Nanobody substitutions against a carrier domain-containing protein

The starting design was a 122-residue nanobody (VHH), modelled against a carrier domain-containing protein.

Target sequence: MSADPHADRILAEVAGMLAEIVGEELLIAAEITPDSGFDDDLALESIEFVALAGRLQERYGDRVDFIAFLADLEIEEIMAMTVGRLVEHIAACTRAEAVGGAGR

Starting nanobody: QVQLVESGGGLVQAGGSLRLSCAASGSTSSIRSMGWYRQAPGKQRELVAVIRKNGKTGYADSVEGRSTISSDNAKNTVYLQLSSLKPEDTAVYYCNAIALTGSGGYRRYHYWGQGTQVTVSS

Here is the predicted structure of the unmutated complex.
Amino acid sequence: MSADPHADRILAEVAGMLAEIVGEELLIAAEITPDSGFDDDLALESIEFVALAGRLQERYGDRVDFIAFLADLEIEEIMAMTVGRLVEHIAACTRAEAVGGAGR
Amino acid sequence: QVQLVESGGGLVQAGGSLRLSCAASGSTSSIRSMGWYRQAPGKQRELVAVIRKNGKTGYADSVEGRSTISSDNAKNTVYLQLSSLKPEDTAVYYCNAIALTGSGGYRRYHYWGQGTQVTVSS
Repeated sequence: MSADPHADRILAEVAGMLAEIVGEELLIAAEITPDSGFDDDLALESIEFVALAGRLQERYGDRVDFIAFLADLEIEEIMAMTVGRLVEHIAACTRAEAVGGAGR
Repeated sequence: QVQLVESGGGLVQAGGSLRLSCAASGSTSSIRSMGWYRQAPGKQRELVAVIRKNGKTGYADSVEGRSTISSDNAKNTVYLQLSSLKPEDTAVYYCNAIALTGSGGYRRYHYWGQGTQVTVSS
């Protein structure tokens, strides 16, 4: 468990989006943690990941370029990724954007 | 393809116990979770218990505290121990496996056994 409240809030938001996309029944045995793998732990379909990415773009798209982030990854890499890696990326971008906002 | 074969159902008196087994064969490396559903006459099929590849388990409220799901991964077999059985637990119990494959994109598939009858008499 992270001592980073910013990352914890992002994790909670991502977990909520996942529950809406896949349904509560599918997640009964899959508490979503930073270690949760999209393939191995969540059995997430690729189309469900696309839906998640769309929701994330809506929520964080003013600070995070999800298209650029995902364009660097093959589908196998995306599905092997953990929820925590996604949360860390969002946290870094939202922190870095706040710090770098004075630069042009 | 995954095949599931259930066993262990039967007639039991209220307060009794049963152990259901489900053996998986075929493309078992694609399985991400296995579990049990049940369907009583005139009712919708409902989740009973699920076990994930990493050993985490989940239970429906109706059976929590009265059931235990476990696995023997070497045999691709899951078990459901039911205890303190009630007439309301009378149903056909179905084994379920959720598989995820990369063929044609990552798609989720559900596989089902034939069902095994559990009858709890008062």

Residues are numbered sequentially along each chain, not by an antibody scheme. All structures and binding outcomes were computational estimates, and none was measured.

The nanobody sat on an acidic stretch of target loop and the neighbouring helices. In CDR1, R32 formed salt bridges with target D39 and D40. In CDR2, R52 hydrogen-bonded to the backbone of target L26 and D41, while V50 and framework L47 lay against target A29 and I28, respectively. CDR3 placed L100, Y106 and R108 along the target surface from D39 to E48, with Y106 also reaching target I75 and M79. Every substitution was made in the nanobody, and each variant was compared with the parent sequence, meaning the best design up to that point.

With Y to L at position 59, L to F at position 100 and R to E at position 108 in place, predicted binding was far weaker than for the parent sequence. The variant had no reliable pose. In the parent, Y59 in CDR2 had only brushed target I28, L100 had rested on target D39, A43, L44 and E45, and R108 had formed a salt bridge with target E48. Glutamate at 108 would face like charges, a plausible cause, although the three substitutions were not separated.

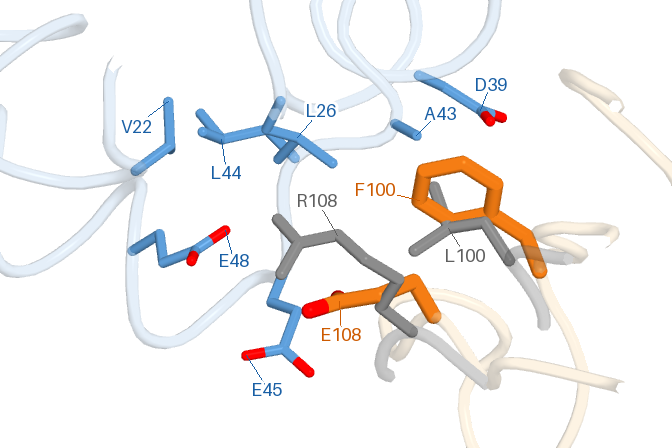
R108E and L100F overlaid on the parent's pose near target A43, E45 and E48, with old side chains gray, new ones orange and target residues blue. Throughout, dashed lines are the polar contacts of just the one model drawn; the text follows the consensus of the predictions, so the two can differ.

The variant combining G to L at position 58, I to T at position 98 and Y to H at position 106 was predicted to bind far less tightly. It could not be placed with confidence. G58 in CDR2 and I98 in CDR3 had made only marginal contact, whereas Y106 had covered target I75 and M79 and hydrogen-bonded through its backbone to target S46. The smaller, more polar histidine may have suited that surface poorly, but the other changes could also have mattered.

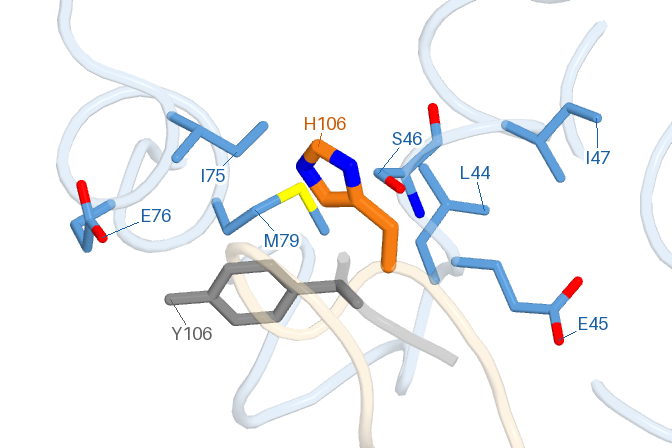
Y106H overlaid on the parent's pose near target S46, I75 and M79.

G to R at position 102 gave a tighter predicted grip on the target. The CDR3 glycine had made no lasting contact, while the arginine reached target E76 and formed a salt bridge. Charge pairing could have helped, as could replacing a flexible glycine in the loop. This variant became the parent sequence.

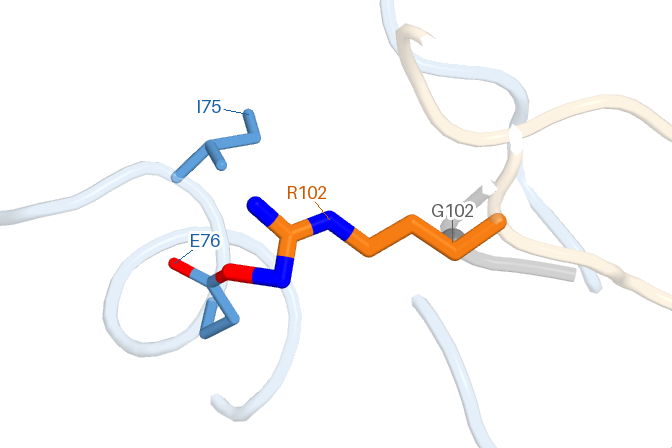
G102R beside target I75 and E76.

With Y to Q at position 109 in place, predicted binding was about the same. Neither side chain at this CDR3 position kept contact with the target, which probably explained why an aromatic ring could be exchanged for an amide. The parent was kept.

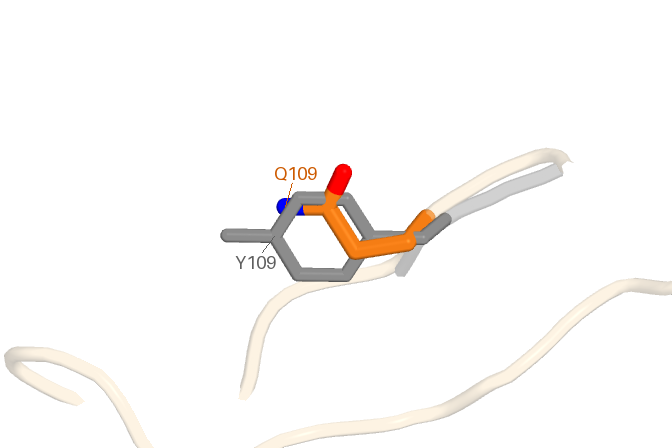
Y109Q, with no target residue close enough to be drawn.

Taken alone, R to T at position 102 was predicted to leave binding about as tight as the parent's. Threonine gave up the salt bridge to target E76 and made no lasting contact of its own. The salt bridge therefore seemed dispensable, and the earlier gain may have owed more to removing glycine. R102 stayed in the parent.

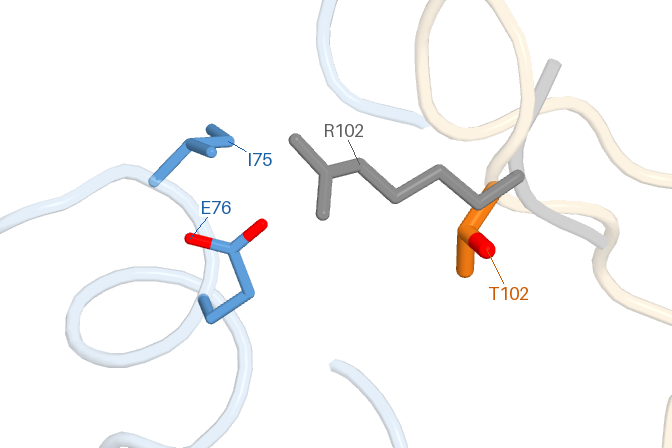
R102T beside target I75 and E76.

L to T at position 100, Y to I at position 106 and R to M at position 107 together gave a far looser predicted grip. No dependable pose emerged. R107 had only grazed target E45, but L100 had lain against target D39, A43 and L44, and Y106 had spanned E45, S46, I75 and M79. Shorter, beta-branched side chains at 100 and 106 may have left those surfaces uncovered.

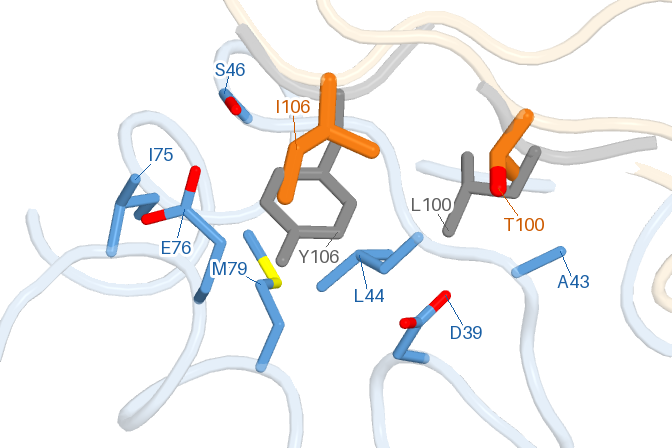
Y106I and L100T near target D39, A43, S46, I75 and M79.

With R to G at position 32, Y to I at position 106 and R to L at position 107 in place, predicted binding was far weaker. The model found no convincing placement. Glycine could not replace the salt bridge from R32 to target D39 or its packing against D40 and A43. The ring at 106 and the charge at 107 went at the same time, so the cost of losing R32 remained unknown.

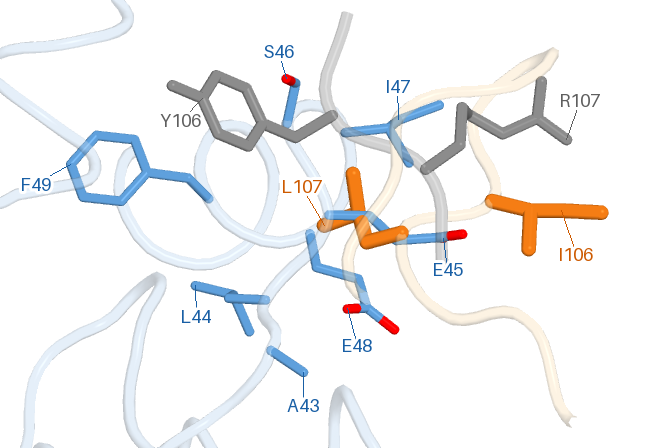
Y106I and R107L overlaid on the parent's pose near target E45, S46 and E48.

The variant with V to I at position 50, R to Y at position 102 and G to T at position 105 was expected to bind about as tightly as the parent. I50 met target A29 as valine had, and Y102 exchanged the E76 salt bridge for a glancing contact with target I75. T105 in CDR3 settled against target S46, while Y106 lost its packing there. These shifts appeared to be minor or to cancel, and the parent was kept.

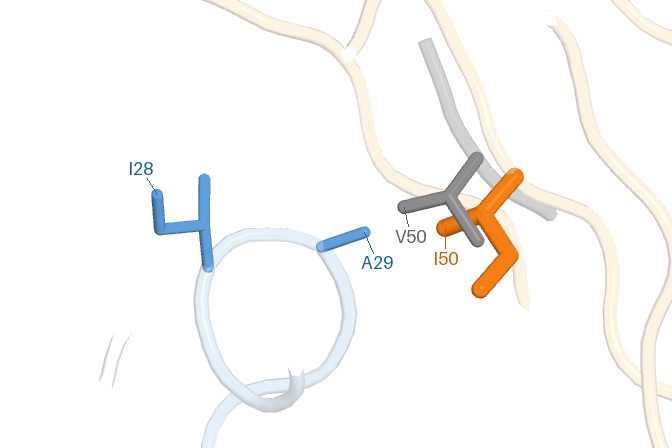
V50I beside target I28 and A29.

I to F at position 98 made the predicted grip far looser. The variant lacked a trustworthy pose, even though isoleucine had only skimmed target L26 and A43. Such light contacts did not explain the size of the loss. The bulky ring may have crowded the interface or disturbed the base of CDR3.

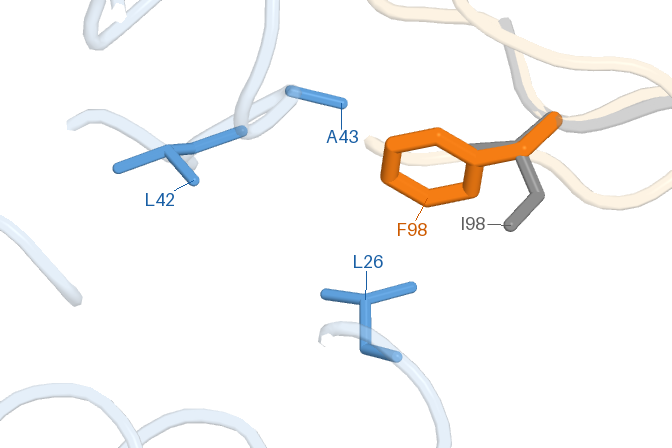
I98F overlaid on the parent's pose near target L26, L42 and A43.

With T to I at position 57, Y to A at position 59 and R to Y at position 108 in place, predicted binding was far weaker. No pose was well supported. The two CDR2 residues had been at the fringe, near target A29 and I28, while R108 had bonded to the target's A43 backbone, E45 and E48. Tyrosine could not supply the positive charge, although this variant, like the earlier one at 108, also removed Y59.

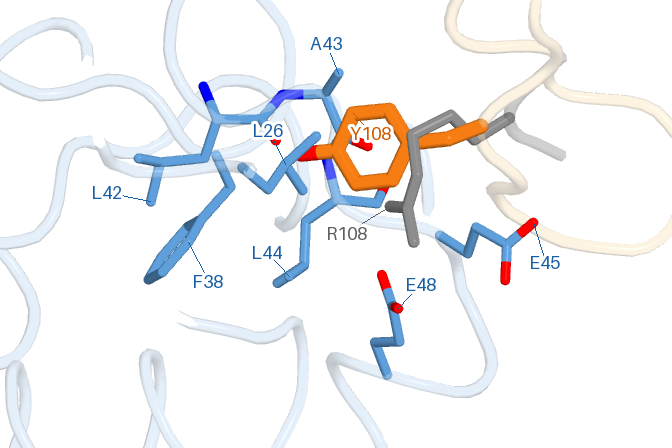
R108Y overlaid on the parent's pose near target A43, E45 and E48.

Taken alone, K to R at position 53 was predicted to bind about as tightly as the parent. The CDR2 lysine had made no lasting contact, and arginine added a salt bridge to target D40, while Y106 lost its packing against target S46. An exposed ion pair often gains little over contact with water, which may have applied here. The substitution was not carried forward.

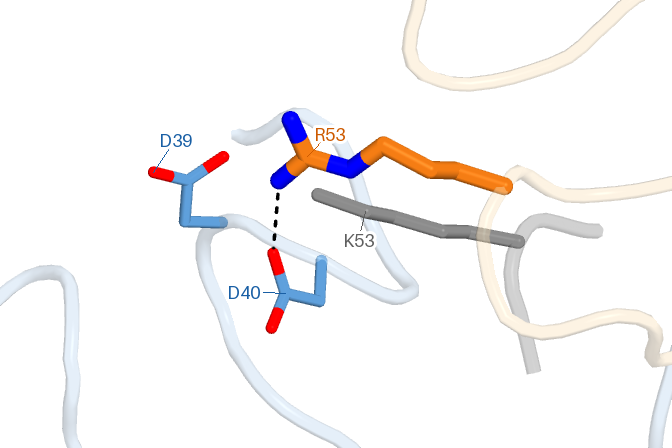
K53R beside target D39 and D40.

K to G at position 56, I to L at position 98 and Y to Q at position 109 together gave a tighter predicted grip. G56 in CDR2 kept a faint contact with target A29 but lost the one with T33. L98 still brushed target A43 but no longer L26, and Q109 stayed clear of the target. Elsewhere, Y106 gained packing against target D39, while L47 and V50 lost theirs against target E25 and A29, respectively.

These contacts offered no clear explanation. Because the substitution at 109 had been neutral alone, a small adjustment of the loops through 56 or 98 seemed more likely, but neither was isolated. All three were carried into the new parent sequence.

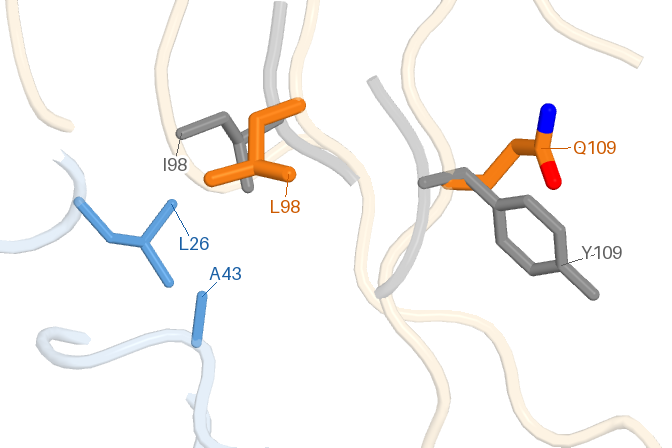
I98L and Y109Q, with target L26 and A43.

With Y to F at position 106 in place, predicted binding was weaker. Phenylalanine kept the tyrosine's contacts, including the backbone bonds to target S46, and added packing against target E76. A salt bridge between nanobody K53 and target D40, present in the new parent, disappeared. The hydroxyl may have suited the partly polar surroundings, though the contacts did not show how. Tyrosine was retained.

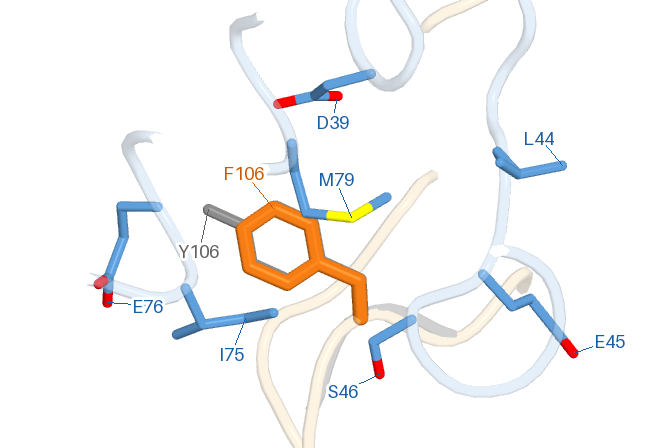
Y106F among target D39, E45, S46, I75, E76 and M79.

The variant with R to K at position 32, R to I at position 52 and R to L at position 108 was predicted to bind far less tightly. It had no reliable pose. The arginines had engaged, respectively, target D39 and D40, the backbone of L26, I28 and D41, and the stretch from A43 to E48. Lysine kept the charge at 32, but isoleucine and leucine offered neither charge nor side-chain hydrogen bonds, which probably mattered on so polar a surface.

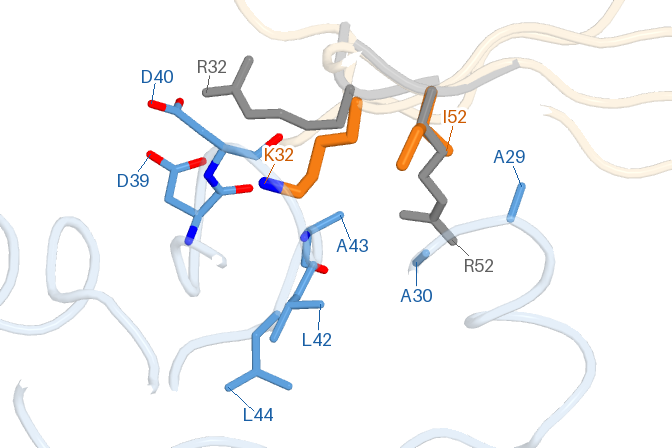
R52I and R32K overlaid on the parent's pose near target A29, A30, D39 and D40.

G to Q at position 105 left the predicted grip no tighter or looser than before. Glutamine, like glycine, only grazed target S46. The salt bridge from K53 to target D40 again disappeared, this time without evident cost, so it was unlikely to explain the phenylalanine result at 106. The parent was kept.

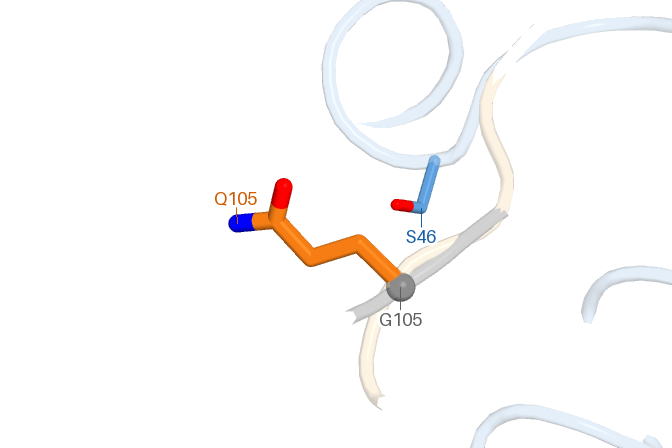
G105Q beside target S46.

With G to F at position 58, L to N at position 100 and R to K at position 102 in place, predicted binding was far weaker. The variant could not be placed confidently. R102 by now only brushed target E76, and the position had tolerated other residues. The likelier causes were a large ring where G58 had lain near target I28 and A29, or a polar amide where L100 had covered target D39 and A43.

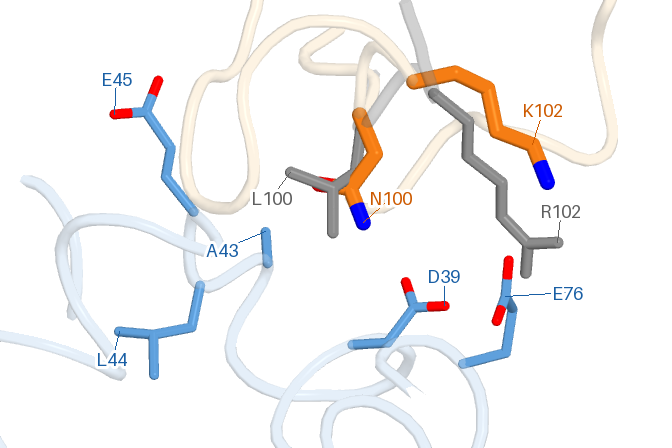
L100N and R102K overlaid on the parent's pose near target D39, A43 and E76.

Taken alone, R to H at position 52 was predicted to make binding far less tight. No convincing pose remained. Arginine had lain across target A29 and A30 and hydrogen-bonded to the backbone of L26, I28 and D41. Histidine, shorter and mostly uncharged, probably could not reach and satisfy those separate backbone carbonyls.

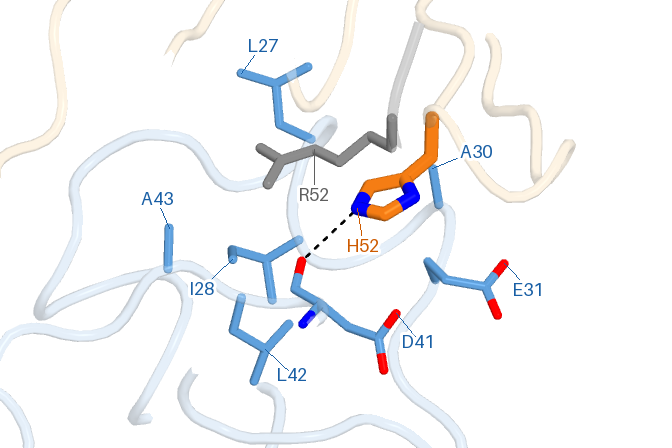
R52H near target I28, A30 and D41.

R to L at position 102, S to T at position 103 and R to E at position 107 together gave a far looser predicted grip. The pose was unresolved, although R102 and R107 had only grazed target E76 and E45, and S103 had made no lasting contact. Exchanging two positive charges for one negative charge may have made CDR3 less compatible with the acidic surface.

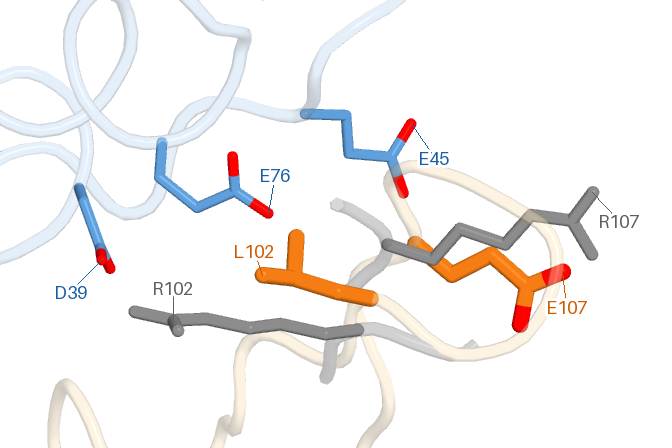
R102L and R107E overlaid on the parent's pose near target D39, E45 and E76.

With Y to I at position 106 in place, predicted binding was far weaker. The variant had no dependable pose, so this substitution could by itself have accounted for the two earlier losses that included it. Isoleucine probably could not span the surface from target D39 to I75 and M79 as a flat ring did, and its branching may have disturbed the backbone pairing with S46.

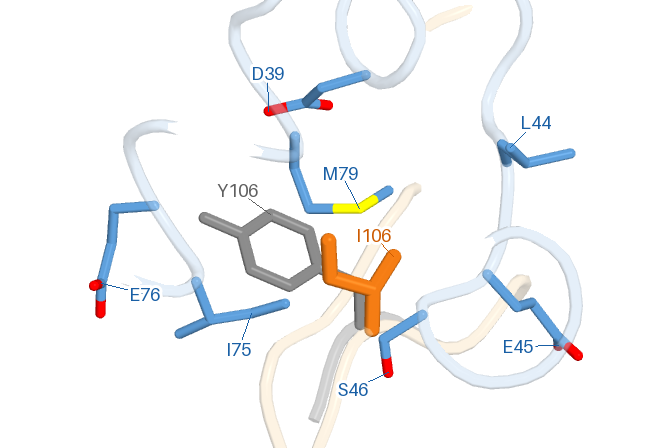
Y106I overlaid on the parent's pose near target D39, S46, I75 and M79.

The best design carried K to G at position 56, I to L at position 98, G to R at position 102 and Y to Q at position 109. It was predicted to bind far better than the starting design, with moderate confidence in the modelled interface.

Final nanobody: QVQLVESGGGLVQAGGSLRLSCAASGSTSSIRSMGWYRQAPGKQRELVAVIRKNGGTGYADSVEGRSTISSDNAKNTVYLQLSSLKPEDTAVYYCNALALTRSGGYRRQHYWGQGTQVTVSS

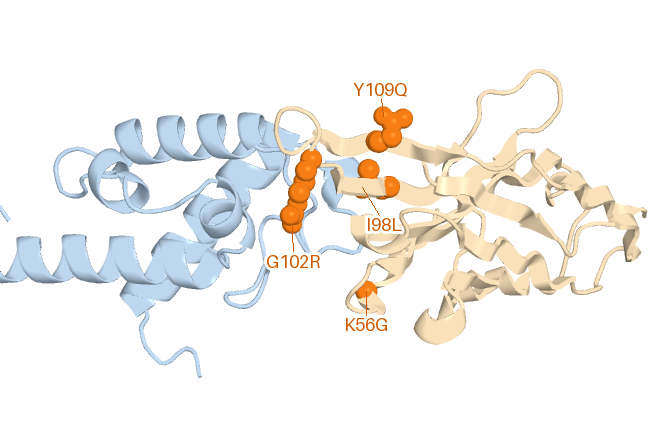
The whole final complex, with the target pale blue, the nanobody pale orange and side chains that differ from the start as orange spheres.

The predictions favored a binder that met this target's acidic loop with arginine and covered the adjoining surface with an aromatic ring. Single substitutions gave the clearest support to nanobody R52, whose long side chain bonded to the target backbone, and Y106, which lay across target S46, I75 and M79. At 106, phenylalanine was less favorable and isoleucine far less so. R32 against target D39 and D40, R108 against E45 and E48, and the nonpolar L100 against D39 and A43 also carried the modelled interface, though they were only changed in combinations.

At the edges, the predictions favored arginine over glycine at 102, with threonine doing about as well, and an aliphatic residue at 98. Positions 53, 105 and 109 tolerated the changes tried, and a peripheral salt bridge did not reliably help. The results argued against a ring at 98 and against shortening R52 or Y106. More tentatively, they argued against bulk at 58 and glutamate at 107 or 108, beside the target's own negative charges.